User: The site on this YopX protein domain-containing protein mixes exposed nonpolar side chains with many acidic ones, largely on loops. How can a minibinder cover the greasy parts while accommodating the charges?

Target: MNREILFRAKHIHTIPDNEHLNGTWAHGYLSDKDYIYDKSLEGEFLVDENTICQYTGLHDKNGKRIWENDILMCHDNPKDLVKAVFGEFNVIEVESEEVIDSVIGWHYEVIPTDELSKCEPFCYSMPLTDTYIKLNEMEVVGNVFDNPKLLEEENVHGTD

Starting binder: SYSPEYIENLKQRLKILIRKVFEEGGTENRIKAIDQIVEILAERLKSPKKAIEIVDEVIKEVQ

Modelled complex:
Amino acid sequence: MNREILFRAKHIHTIPDNEHLNGTWAHGYLSDKDYIYDKSLEGEFLVDENTICQYTGLHDKNGKRIWENDILMCHDNPKDLVKAVFGEFNVIEVESEEVIDSVIGWHYEVIPTDELSKCEPFCYSMPLTDTYIKLNEMEVVGNVFDNPKLLEEENVHGTD
Amino acid sequence: SYSPEYIENLKQRLKILIRKVFEEGGTENRIKAIDQIVEILAERLKSPKKAIEIVDEVIKEVQ
């Protein structure tokens, strides 16, 4: 299992040589809070520190790397969406709905796309693990920076 | 597709939700809520038949 600590963030350059990269992602090793060494581009690049995302160490059902703030679709259903997050979350016993623990780690948050996803216990955060990725057949479909419209709760402005 | 483990997990979560629906009073509101649950599950599962079967099974277990 590769345990490299990897980051991605968006290029933000004022120097003409690199301005064509702005808005695209650098991937690699973070230094000085706002630079990423990207081996594929053979360089160290200034990035927007507000877009820094850590690699989770996990892959989706298709073998694609899952990054912090990625949006994952469950069971090929565009209304069944979750977000990959690192932080504190509650471990809840489903039947009693009691908080039995609080842990710090990778988890997923449910994106409220329909009335069911807004309801307890369907709205609860859960550990982001290989088991739950497989159980839900999770697939990366975007991220909060490139695809903010996927986070809209009340109104997917669909034509249908 | 849906594994048996996923379906069992879904049923456990549905029991909690449907129990709350039955505890909230008002027969008309219960019918509306159950109909909405079936509609959403039918879309998620891509099968109205499977959604109805699952919800009916859970209702029997809650009552």

Model: The starting design lays helix 1 across target P121 and F122, and helix 2 against target E115 and L116. All structures and outcomes here are predictions, untested by experiment. Each round is compared with the parent, the best design so far. Residues are the binder's unless marked as the target's.

User: Does I40V+L41A make the association less stable?

Model: Yes, predicted stability falls, so the parent stays. V40 still touches target L116 and trades target E115 for D114, but A41 no longer reaches target L116. The smaller side chains probably cover that leucine less well.

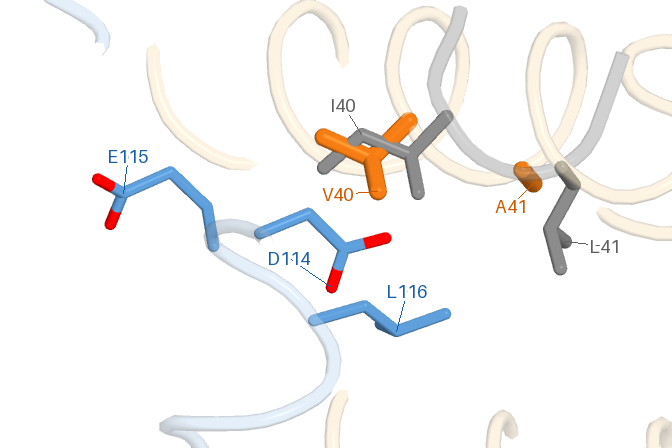
I40V+L41A beside target D114, E115 and L116, with old side chains gray, new ones orange and target residues blue. Each close-up shows one of several predicted models, with close polar atoms joined by dashes; the text counts only contacts that most of the models share.

User: Does Q12T+I16V enhance binding?

Model: Yes, modelled binding improves, and this becomes the parent. On helix 1, T12 meets target E95, whereas Q12 had no steady partner. V16 gives up target V94, while R13 picks it up and hydrogen-bonds to the target P121 backbone. The arginine may be settling in better, though neither replacement can take sole credit.

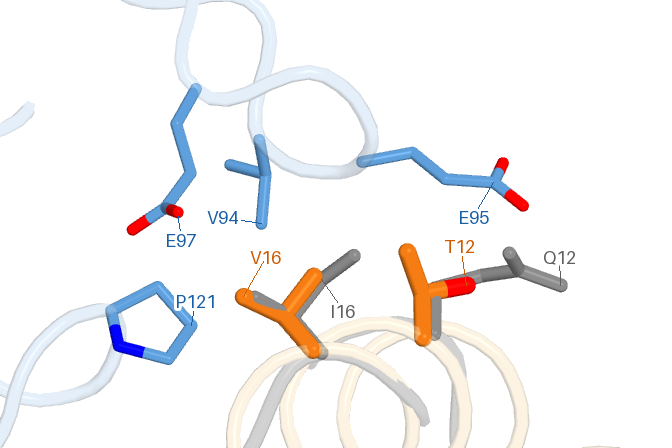
Q12T+I16V with target V94, E95, E97 and P121.

User: Does R13K+L14F render the binder less effective?

Model: Yes, it is predicted to bind less well and is dropped. K13 loses target V94 and the backbone hydrogen bond, although F14 adds target L116 and R44 gains a salt bridge to target D80. Lysine may be a poor substitute for arginine's broad, hydrogen-bonding guanidinium group.

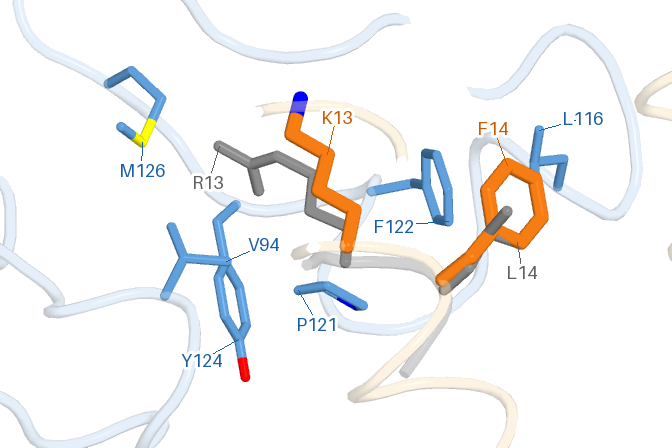
R13K+L14F with target V94, L116, P121 and F122.

User: R13E+R44Y would impair recognition of the target. True?

Model: True, predicted recognition suffers greatly. Neither new residue holds a steady contact, the binder shifts, and T12 leaves target E95. Removing two positive charges and adding a negative one plausibly suits this acidic surface badly.

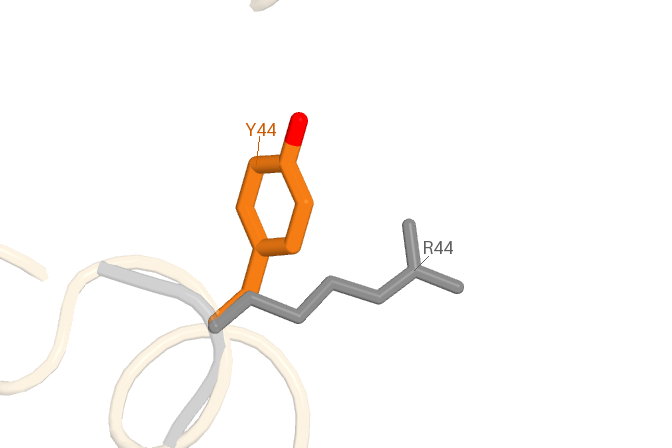
R44Y, with the old binder laid onto the new pose and no target residue near enough to draw.

User: Does T12K+V16I+E24N+Q36K destabilize the association?

Model: Yes, the computed association is less stable. K12 only grazes target E95, I16 regains target V94, K36 keeps target E115, and loop residue 24 stays unengaged. Losing the T12 and V16 pairing may be the cost; extra positive charge is no guarantee of improvement.

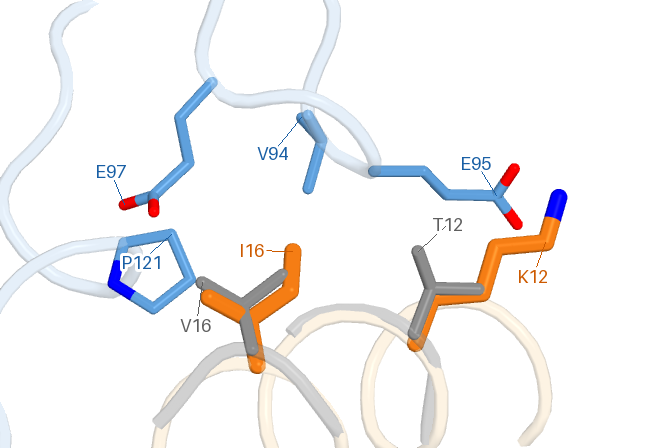
T12K+V16I with target V94, E95, E97 and P121.

User: Does Y2F+L14I strengthen binding?

Model: No, expected binding is about the same, and the parent stays. F2 still rests on target H75 and I14 on target F122, though L17 loses target C119. The tyrosine hydroxyl and the leucine's exact shape appear dispensable.

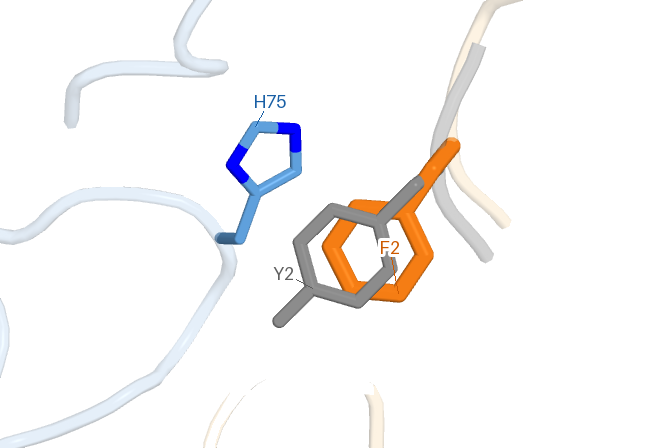
Y2F beside target H75.

User: Does Y6S+I40W make the binder less effective?

Model: No, it is predicted to be about equally effective, so it is not adopted. S6 largely withdraws from target H75 and L135, while W40 extends to target C119. S1 also gains hydrogen bonds to target H75 and E137. Gains and losses may cancel.

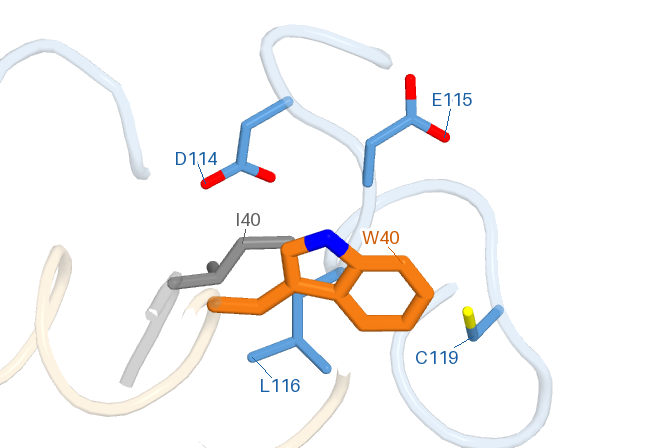
I40W with target D114, E115, L116 and C119.

User: Y2R+L10Q would impair recognition. True?

Model: Not true; modelled recognition holds steady, and the parent remains. R2 hydrogen-bonds to the target H75 backbone, perhaps offsetting polar Q10's much fainter contact with target F122.

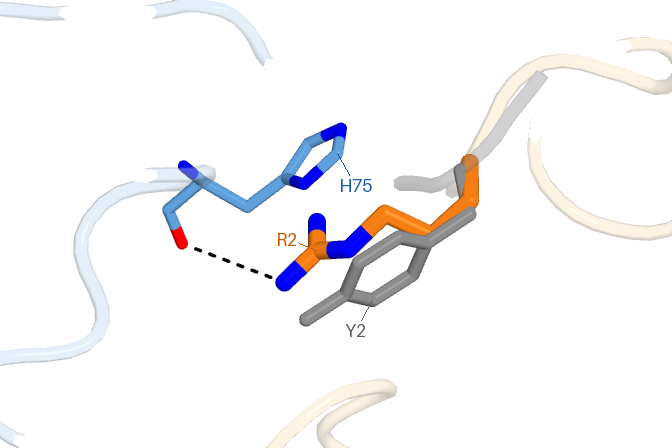
Y2R beside target H75.

User: Does E43D+R44K make the association less stable?

Model: No, predicted stability is similar, leaving the parent in place. These shorter helix 2 residues lose the salt bridges to target K79 and D114 and merely brush the surface, which suggests that neither bridge is essential.

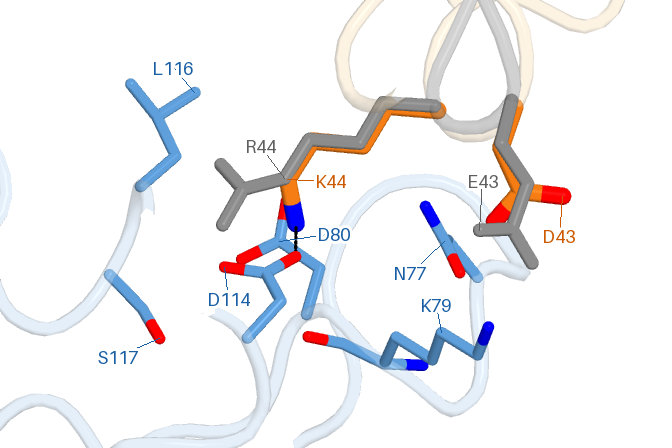
E43D+R44K with target N77, K79, D80, D114 and L116.

User: Does T12I+R13E+E43Q+R44E enhance binding?

Model: No, predicted binding drops sharply, with no reliable placement from which to read contacts. Both arginines become glutamates, so repulsion from the acidic target is a plausible cause.

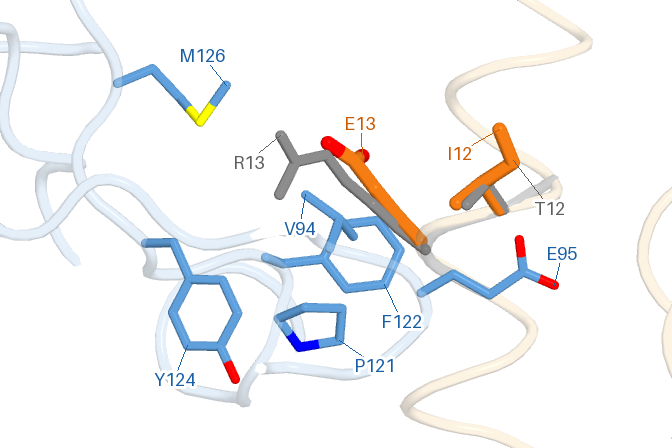
T12I+R13E laid onto the parent's pose, near target V94, E95, P121 and F122.

User: Does E5Y+R13L+L41W+E43W render the binder less effective?

Model: Yes, far less effective in the prediction, and its position is uncertain. Leucine cannot reproduce R13's hydrogen bond, and the tryptophans may crowd target L116 and K79, but these effects cannot be separated.

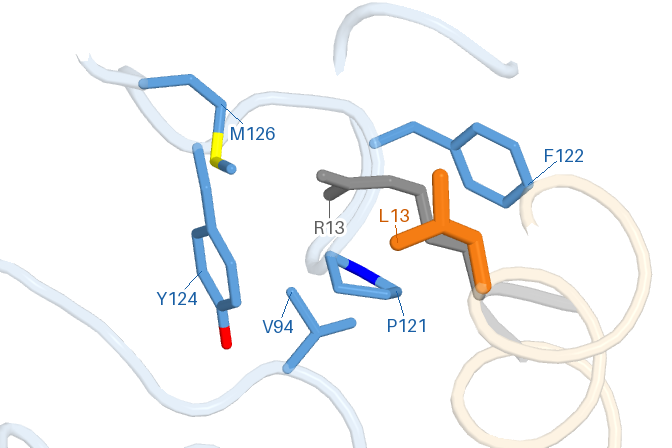
R13L laid onto the parent's pose, near target V94, P121 and F122.

User: K15G+I40M+E43L+R44K would impair recognition. True?

Model: True, computed recognition is much poorer. The salt bridges from K15 to target E95 and from E43 to target K79 vanish. M40 keeps its predecessor's partners, and K44 pairs with target D80 instead of D114. Since changes at 43 and 44 were tolerated earlier, suspicion falls on G15, which could also loosen helix 1.

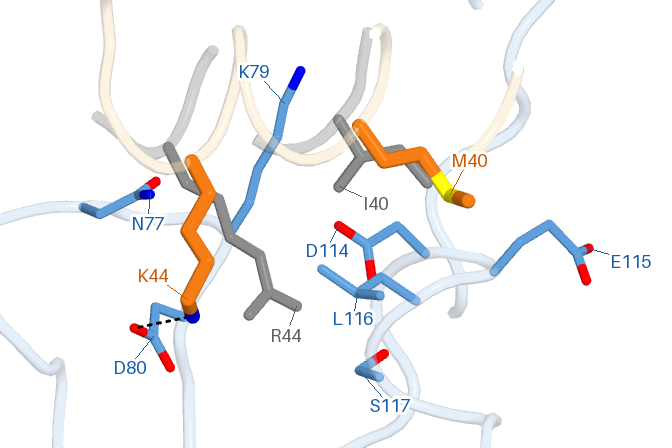
I40M+R44K with target N77, D80, D114, E115 and L116.

User: Does L10K+T12D+L14F+E43G destabilize the association?

Model: Yes, expected stability falls steeply, and no trustworthy arrangement emerges. Judging from the parent, K10 would put a charge against target F122 and D12 would face the like-charged target E95, while G43 might weaken helix 2.

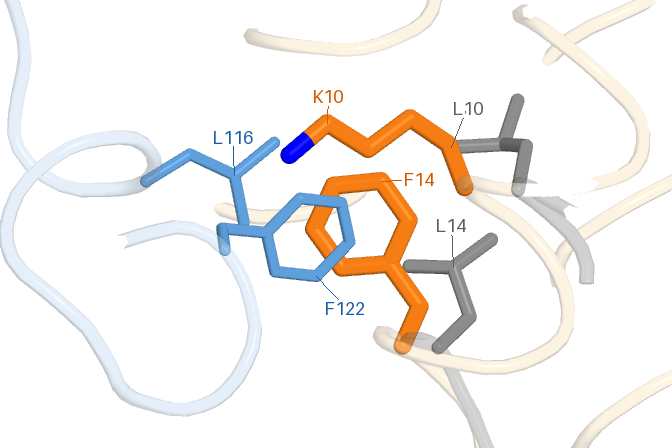
L10K+L14F laid onto the parent's pose, near target L116 and F122.

User: Does L17R+K20R improve binding?

Model: No, predicted binding is essentially unaltered, so the parent stays. R17 keeps target C119 and F122, presumably through its hydrocarbon stem, and takes over the salt bridge to target E120. R20 retains only target E97, so the charge pairing is mostly redistributed.

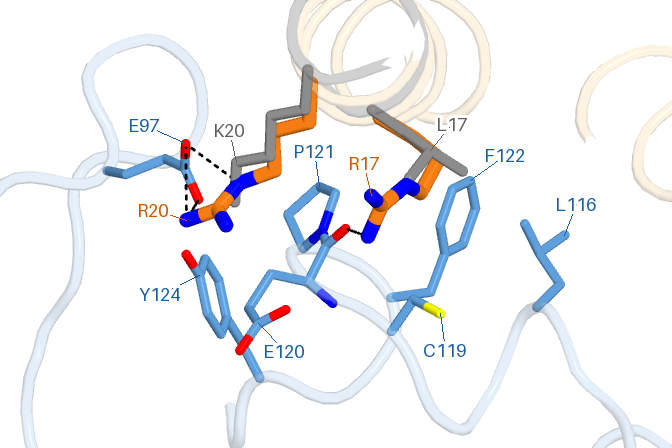
L17R+K20R with target E97, C119, E120 and F122.

User: Does L14P+R19K make the binder less effective?

Model: Yes, modelled binding is far weaker, and the binder cannot be placed with confidence. R19 has no steady partner in the parent, whereas L14 lies against target F122. Proline, lacking a backbone NH, probably disrupts helix 1 there.

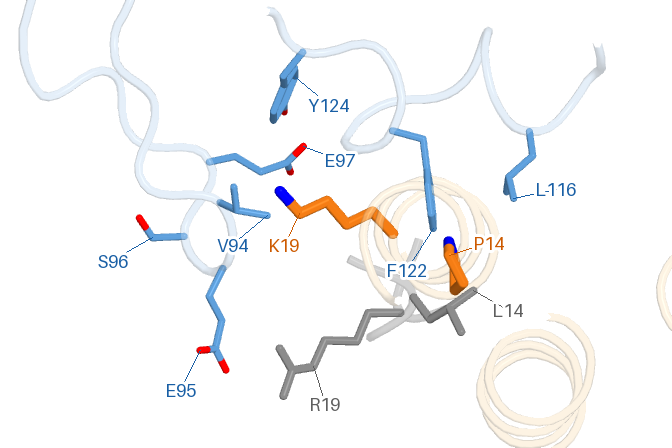
L14P+R19K laid onto the parent's pose, near target E95, E97, L116 and F122.

User: N9E+R30Q+K50L+I59V would impair recognition. True?

Model: Not true; predicted recognition improves, and these replacements are kept. Residue 9 still only skims target L135, and the others, in helices 2 and 3, make no steady target contact. Elsewhere, R44's backbone hydrogen-bonds to target N77 and K46 to the target D76 backbone, while Q36 leaves target E115. The replaced residues' own contacts do not explain the gain.

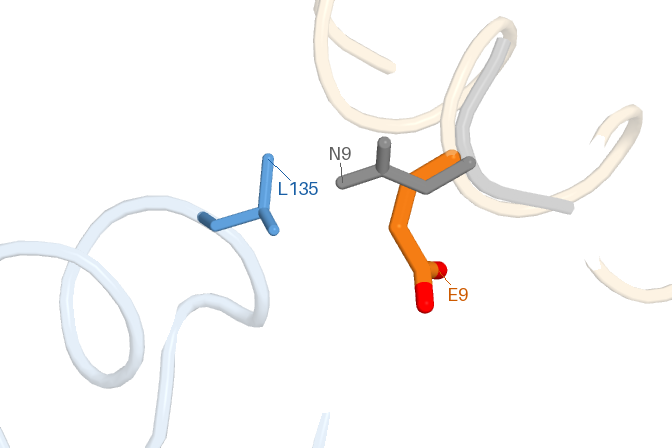
N9E beside target L135.

User: Which design comes out best overall?

Model: The one carrying Q12T+I16V and N9E+R30Q+K50L+I59V, which is predicted to bind far better than the start, with a confidently modelled interface: SYSPEYIEELKTRLKVLIRKVFEEGGTENQIKAIDQIVEILAERLKSPKLAIEIVDEVVKEVQ

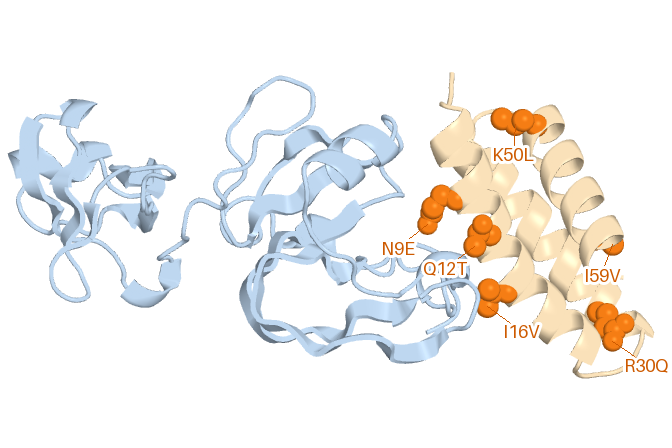
The final complex, with the target pale blue, the binder pale orange and side chains that differ from the start as orange spheres.

User: What does this target want from a binder?

Model: The predictions favor an intact helix 1 with arginine at 13, lying against target V94, P121 and F122 and hydrogen-bonding to the backbone. Every variant replacing it fares worse, though always alongside other replacements. Around it, they favor aliphatic residues at 10, 14 and 17 over target F122, compact T12 and V16 near target E95, and a positive residue at 20 for target E97. Q10 and R17 are tolerated in variants that add polar contacts.

On helix 2, they favor sizeable nonpolar residues such as I40 and L41 near target L116. The salt bridges from 43 and 44 look more negotiable, as do the residues at 2 and 6 facing target H75. They argue against glutamate at 13, shrinking 40 and 41 together, and combinations that put proline or glycine in the contacting helices.